User: The target is a response regulator from Achromobacter aestuarii: MSQITPTKTITVLAVEDEDAVRELLAEFLQELGHASIQAASGEEAITHLGDKAGVDLLVTDVRMPGMSGLDIAWLARKKRPDLPIVFVTGYAPELNDTGLAQEPFTAVLTKPFTLDRLRGAVEKALGSNRA

The starting binder is a nanobody: QVQLQESGGGLVQPGGSLRLSCAASGSVSSFDYMGWYRQAPGKQRELVAAINDGAPPKYADSVKGRFTISRDNAKNTVYLQMNSLKPEDTAVYYCTALDIDPWVFYWGQGTQVTVSS

Structure prediction before any mutation:
Amino acid sequence: MSQITPTKTITVLAVEDEDAVRELLAEFLQELGHASIQAASGEEAITHLGDKAGVDLLVTDVRMPGMSGLDIAWLARKKRPDLPIVFVTGYAPELNDTGLAQEPFTAVLTKPFTLDRLRGAVEKALGSNRA
Amino acid sequence: QVQLQESGGGLVQPGGSLRLSCAASGSVSSFDYMGWYRQAPGKQRELVAAINDGAPPKYADSVKGRFTISRDNAKNTVYLQMNSLKPEDTAVYYCTALDIDPWVFYWGQGTQVTVSS
Repeated sequence: MSQITPTKTITVLAVEDEDAVRELLAEFLQELGHASIQAASGEEAITHLGDKAGVDLLVTDVRMPGMSGLDIAWLARKKRPDLPIVFVTGYAPELNDTGLAQEPFTAVLTKPFTLDRLRGAVEKALGSNRA
Repeated sequence: QVQLQESGGGLVQPGGSLRLSCAASGSVSSFDYMGWYRQAPGKQRELVAAINDGAPPKYADSVKGRFTISRDNAKNTVYLQMNSLKPEDTAVYYCTALDIDPWVFYWGQGTQVTVSS
């Protein structure tokens, strides 16, 4: 059953290797009323996925040097199968090959993106599961 | 306490081959992600190859077709077969492994690979 109440504050792990995009994501998430933990790499992001960090949503670029957003998502979903994920992508055909984009609690946000596009992707990932 | 130990590094001529091994010691049943990184003098550490069960092995563009990562889960060991070695492959190679319970990256101390005529 859908509800119309405002989204409560959540903690978002935002993973993006490009400084300017990472800063924009943090600003946009703050405008949406959410806290964020920023990581510049997948290896750094992994250190925040433990229980005490309280991550409610993963927003990750798909292609990054080192660990990819696909690696992070797969690992996170092994322990938390319903963890909401937003994939941020410019061009990532490998995302389609994994089936991850079609999973429940998942959204894809193409670059470049606006605040409203991010809001919609976040809402979709958090549980807008309607036929 | 988990420790990773690399072996198989050394000096080799261009065009040669080396096989790196990385064995885990300590009480760990399996790792969810294993990989090899390298760092050349004056350069940043970079991913060379990685393996996890959710995707095909991943390789840096500079080593695709020449390097092969594999693992032996029974031995908690990851391997890097390095063929057609070039001088630009010269670096310290580090093994890494991730256990997602409780989300710990382990790193080896590194093994030197030198490709020189």

Where do they meet?

Advisor: On a mostly helical target surface, where hydrophobic I46, L49, M67, W74 and L75 lie among charged E43, D71, K78 and K79. Numbering runs sequentially along each chain, not by an antibody scheme. All structures and binding effects here, however believable, are computed rather than measured.

User: What does Y33W/N52T do?

Advisor: In CDR1, Y33 rests against target M67, D71 and L75; in CDR2, N52 touches target W74 and hydrogen-bonds to D71. The pair is expected to enhance affinity and becomes the baseline, the design that later replacements build on. W33 keeps the same partners, while T52 retains only W74. The broader indole may outweigh the lost bond, though neither replacement is isolated.

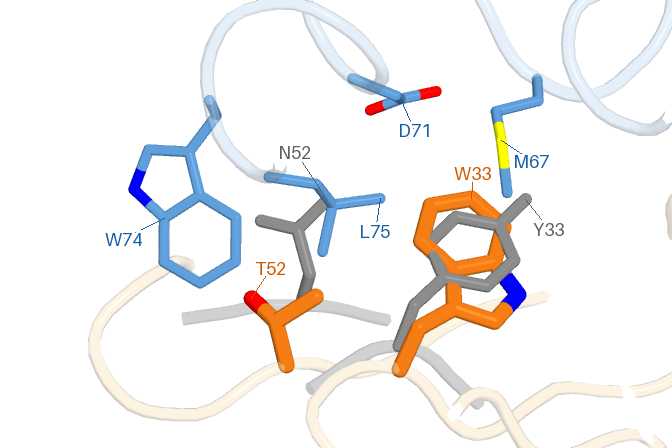
Y33W/N52T near target M67, D71, W74 and L75, with old side chains gray, new ones orange and target residues blue. Here and below, any dashes link polar atoms that lie close in one sampled model; the discussion ignores those that don't recur across predictions.

User: And D53F/L98Y/D101Y?

Advisor: CDR2's D53 grazes target W74. In CDR3, L98 contacts target I46 and L75, and D101 forms a salt bridge with K79. This candidate is expected to reduce affinity sharply. It yields no reliable binding geometry, so contacts cannot explain why.

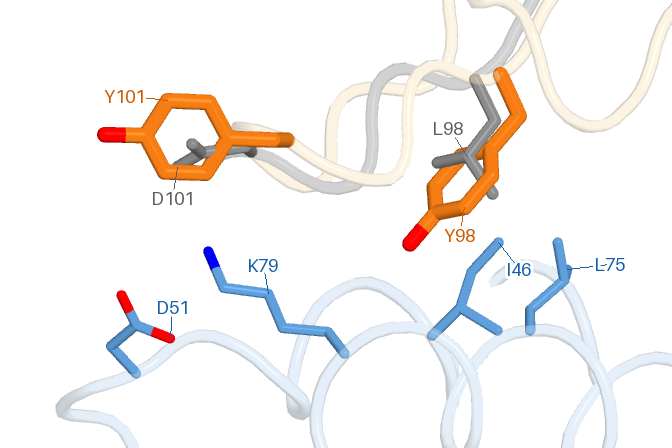
L98Y/D101Y beside target I46, L75 and K79.

User: What about W103L?

Advisor: CDR3's W103 nestles among target I46, L49, G50, L75, A76 and K79, hydrogen-bonding to the L49 backbone. Leucine is expected to reduce affinity. It reaches only L49, G50 and K79 and loses the bond, probably leaving this patch underfilled.

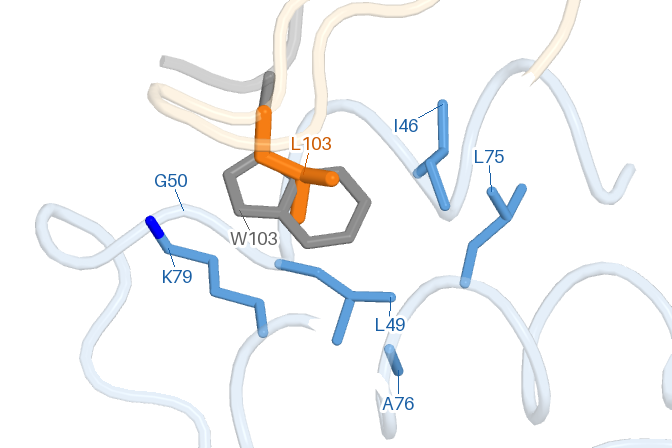
W103L among target I46, L49, G50, L75, A76 and K79.

User: How does K58G/W103F fare?

Advisor: CDR2's K58 bonds to the target's G66 backbone and pairs with D71's charge, while W103 covers the patch just described. Reduced affinity is expected. Glycine makes no lasting contact, and phenylalanine gives up target G50, A76 and the L49 bond. Either loss could be responsible.

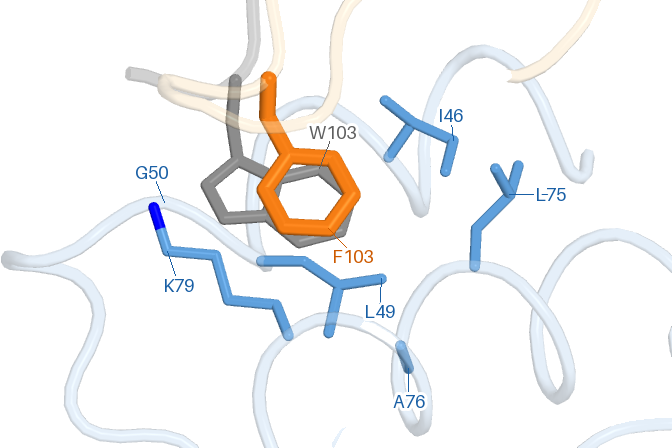
W103F with target I46, L49, L75 and K79.

User: What if L98Y/D101Y comes without D53F?

Advisor: Again, L98 starts against target I46 and L75, and D101 against K79. The pair is expected to reduce affinity greatly even on its own. Y98 adds a bond to the target's I46 backbone, but the salt bridge disappears, and binder W103 loses I46, L75 and its L49 bond. Lost charge pairing and crowding are both plausible causes.

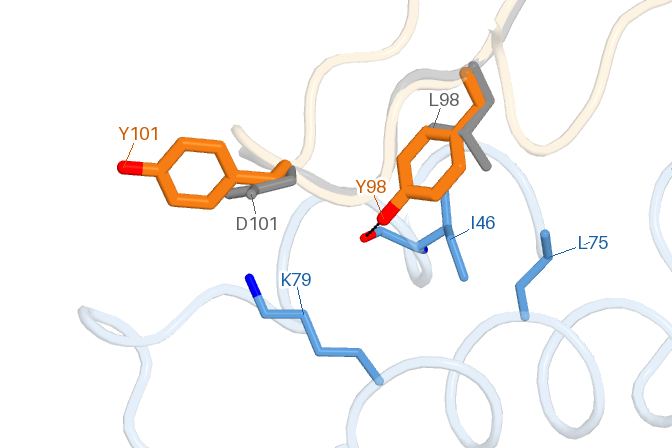
L98Y/D101Y alongside target I46, L75 and K79.

User: What happens with T52Y?

Advisor: T52 touches only target W74. Tyrosine is expected to enhance affinity and joins the baseline. It lies against both W74 and D71 and hydrogen-bonds to the latter, while binder D53 regains W74. A ring with a polar tip seems to suit these aromatic and acidic neighbours.

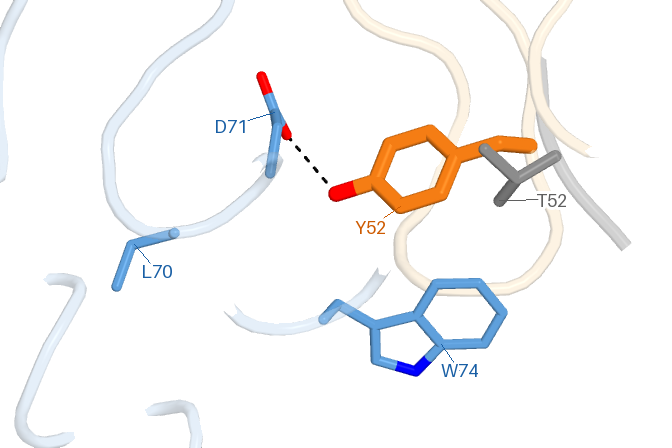
T52Y near target L70, D71 and W74.

User: And K58N?

Advisor: K58 holds the target's G66 backbone and D71 carboxylate. This replacement is expected to reduce affinity. Asparagine hydrogen-bonds to D71 but forfeits the salt bridge and the G66 bond, suggesting that lysine's charge and reach matter.

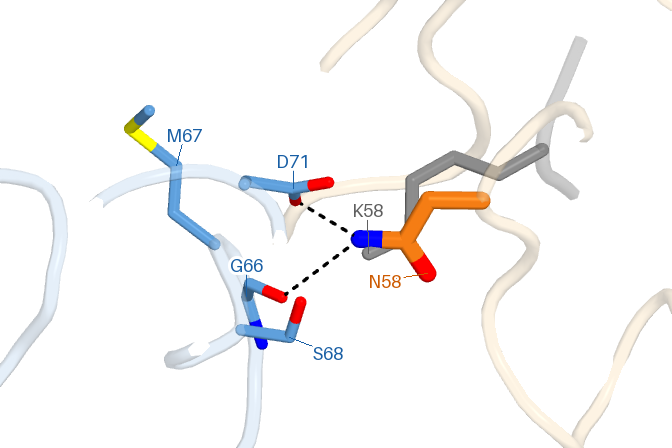
K58N beside target G66, M67, S68 and D71.

User: What does F105V do?

Advisor: CDR3's F105 leans on target E43 and M67. Affinity is expected to stay about the same, so the baseline stands. Valine merely brushes target I46, and binder W103 loses its L49 bond, but binder W33 gains L75 and I100 gains K79, perhaps compensating.

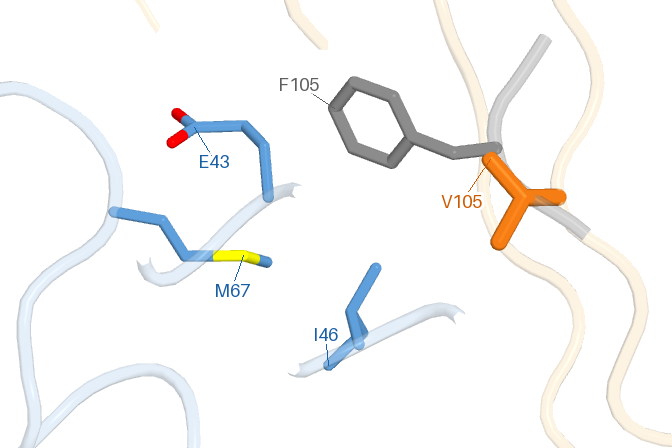
F105V with target E43, I46 and M67.

User: How about I100L/P102V/F105V?

Advisor: Within CDR3, I100 touches target K78, P102 has no consistent partner, and F105 meets target E43 and M67. Enhanced affinity is expected, and all three enter the baseline. L100 settles against target L75 and K79, V102 stays unengaged, and V105 skims the surface. Binder W33 and Y52 also gain L75, although W103 loses it and the L49 bond. Since F105V alone is neutral, the benefit probably involves I100L or P102V, perhaps through repacking around L75.

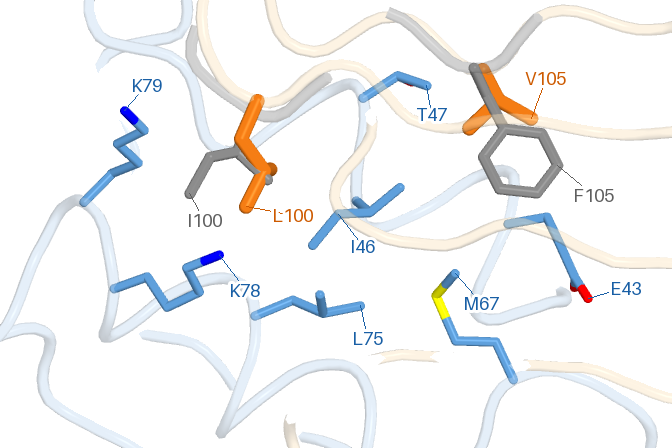
I100L/F105V near target E43, M67, L75, K78 and K79.

User: What comes of Y52W/D53G?

Advisor: Y52 contacts target D71, W74 and L75, bonding to D71, and D53 touches W74. This candidate is expected to reduce affinity. Tryptophan keeps only D71, without the bond, and glycine just grazes target K78. Releasing W74 at both positions may contribute.

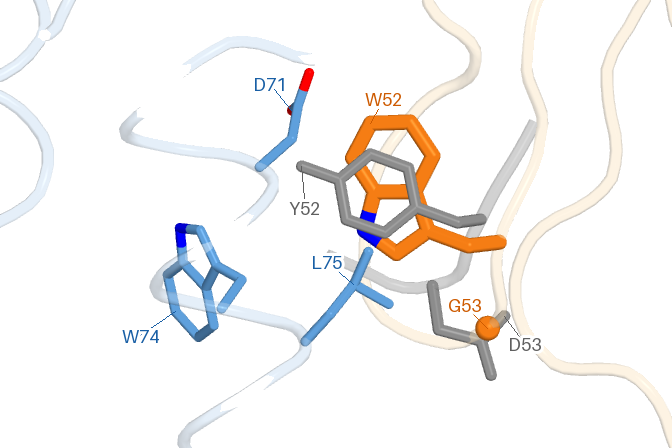
Y52W/D53G beside target D71, W74 and L75.

User: And D53M/D101S/W103D?

Advisor: D53 meets target W74, D101 pairs with K79, and W103 covers I46, L49, G50, A76 and K79. A large reduction in affinity is expected. No dependable complex emerges, though placing a carboxylate in a mostly nonpolar patch is plausibly costly.

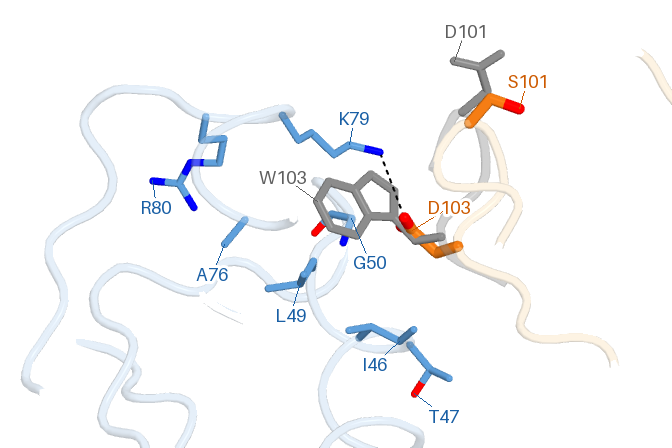
D101S/W103D among target I46, L49, A76 and K79.

User: What about W103S alone?

Advisor: W103 spans that same target patch, from I46 and L49 across to K79. Serine is expected to reduce affinity severely. It touches only target T47, apparently too small and polar to stand in for the indole.

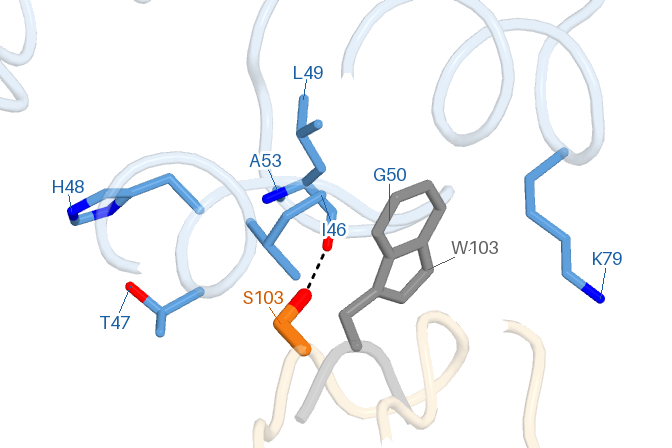
W103S with target I46, T47, L49, G50 and K79.

User: How does V105S compare?

Advisor: V105 only skims target E43, I46 and T47. The replacement is expected to reduce affinity. Serine brushes T47, while binder Y52 and L98 lose target L75, and D53 loses W74. The effect looks indirect: a hydrophobic residue here may support the loop's shape.

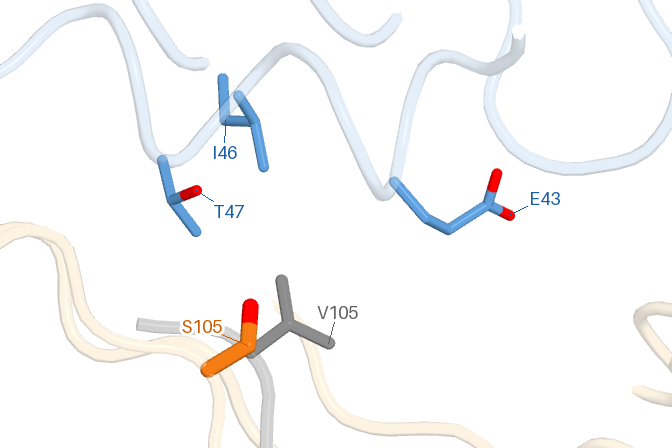
V105S near target E43, I46 and T47.

User: What does K58M/L98M/V105N do?

Advisor: K58 bonds to target G66 and D71, L98 sits against I46 and L75, and V105 makes only glancing contact. Together, the replacements are expected to reduce affinity steeply. M58 touches D71 without either polar link, M98 trades L75 for M67, and N105 grazes target E43. Earlier single replacements make positions 58 and 105 suspects, without clearing 98.

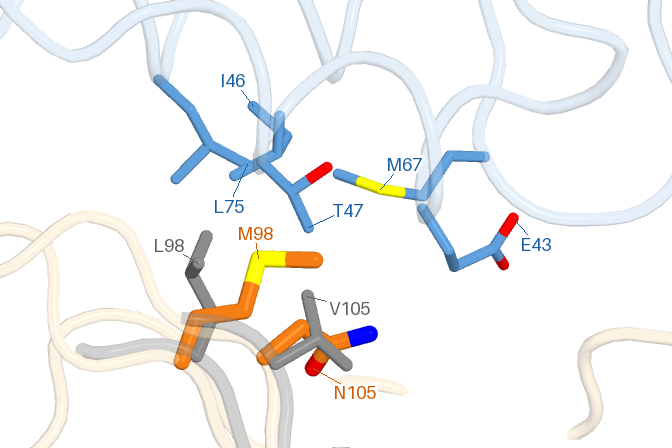
L98M/V105N beside target E43, I46, M67 and L75.

User: And W33E/G54T/W103N?

Advisor: W33 lies on target M67, D71 and L75, CDR2's G54 scarcely reaches W74, and W103 occupies the L49 patch. Greatly reduced affinity is expected. The binder's placement is uncertain, but removing both indoles and bringing an acid near target D71 could each hurt.

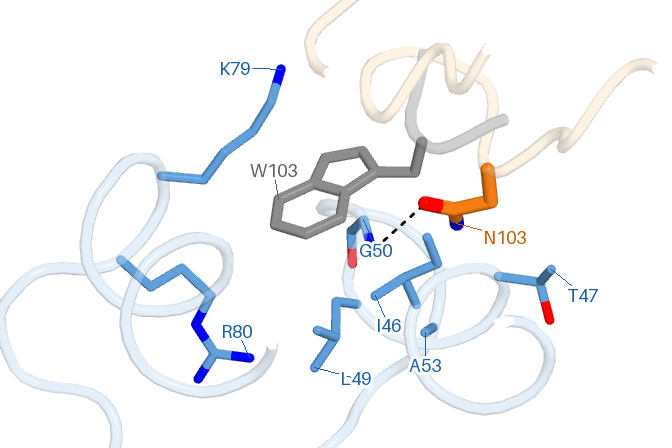
W103N among target I46, L49, G50 and K79.

User: What happens with Y52N/K58T/L98F?

Advisor: Y52 and K58 both bond to target D71, K58 also holds G66, and L98 contacts I46 and L75. This candidate is expected to reduce affinity by a wide margin. N52 keeps only target W74, T58 disengages, and F98 retains leucine's partners. New hydrogen bonds from binder W33 and Y37 apparently cannot offset the losses.

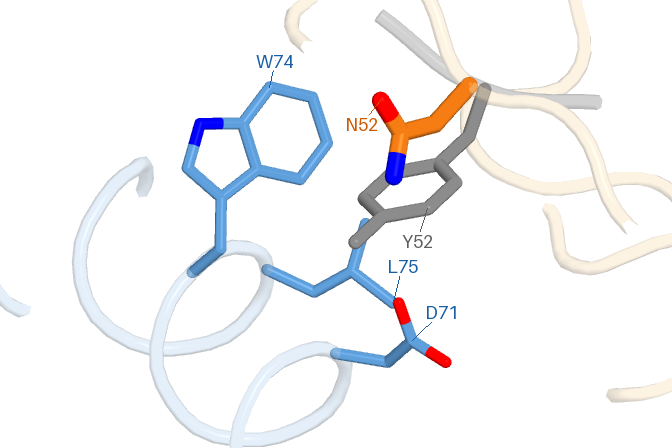
Y52N with target D71, W74 and L75.

User: How about Y52L/L98F?

Advisor: Y52 rests on target D71, W74 and L75, and L98 on I46 and L75. The expectation is reduced affinity. Both positions keep their partners, but leucine cannot hydrogen-bond to D71, and binder W33 loses D71 and L75. The missing hydroxyl or the bulkier F98 could be at fault.

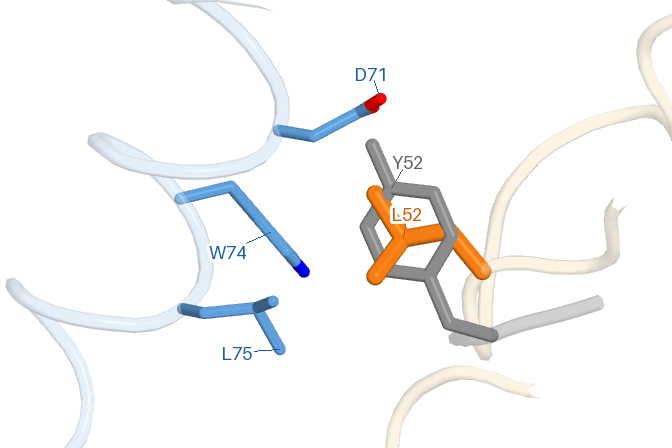
Y52L near target D71, W74 and L75.

User: And W33R/L100D/W103V?

Advisor: W33 contacts target M67, D71 and L75, L100 meets L75 and K79, and W103 fills the L49 patch. These replacements are expected to reduce affinity drastically. No trustworthy arrangement results, so blaming the new charges and lost hydrophobic bulk remains an inference.

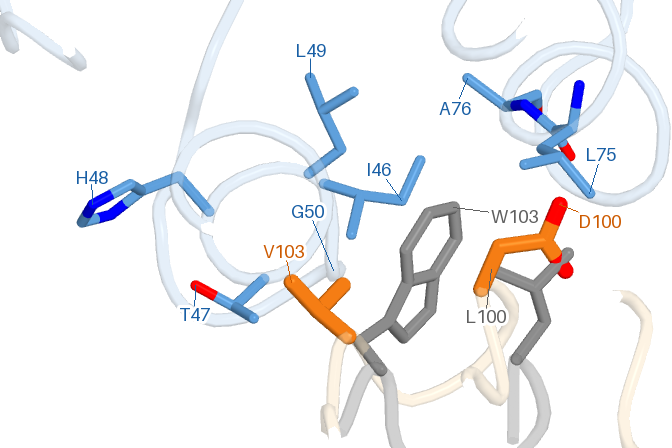
L100D/W103V laid onto the baseline's pose, near target I46, L49, L75 and A76.

User: Which design comes out best?

Advisor: The one carrying Y33W/N52Y/I100L/P102V/F105V. That set is expected to enhance affinity greatly over the start, with a confidently modelled interface. Its sequence is: QVQLQESGGGLVQPGGSLRLSCAASGSVSSFDWMGWYRQAPGKQRELVAAIYDGAPPKYADSVKGRFTISRDNAKNTVYLQMNSLKPEDTAVYYCTALDLDVWVVYWGQGTQVTVSS

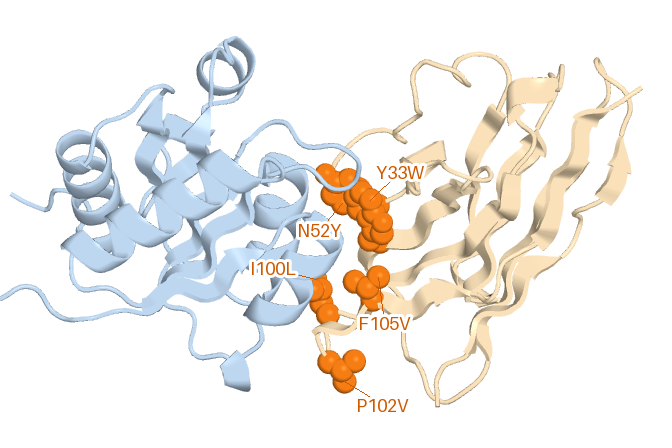
The whole final complex, target pale blue and binder pale orange, with side chains that differ from the start as orange spheres.

User: What does this target want from a binder?

Advisor: The predictions favor hydrophobic coverage bordered by matching charges. On the binder, that means tryptophan at 103 for the target's L49 patch, and tyrosine at 52 to touch W74 while bonding to D71. Binder W33, L98 and L100 surround target L75, though their individual contributions are not isolated.

At the edges, the predictions favor a long, positive side chain at 58, reaching target G66 and D71. The best design also keeps binder D32 and D101 paired with target K78 and K79, and framework Y37 and L47 against target E43 and G66. Position 105 accepts valine or phenylalanine.

They disfavor shrinking W103, neutralizing K58, making 105 polar, or combining tyrosines at 98 and 101. Charges in place of the central hydrophobic residues also look unfavorable, although they appear only alongside other replacements.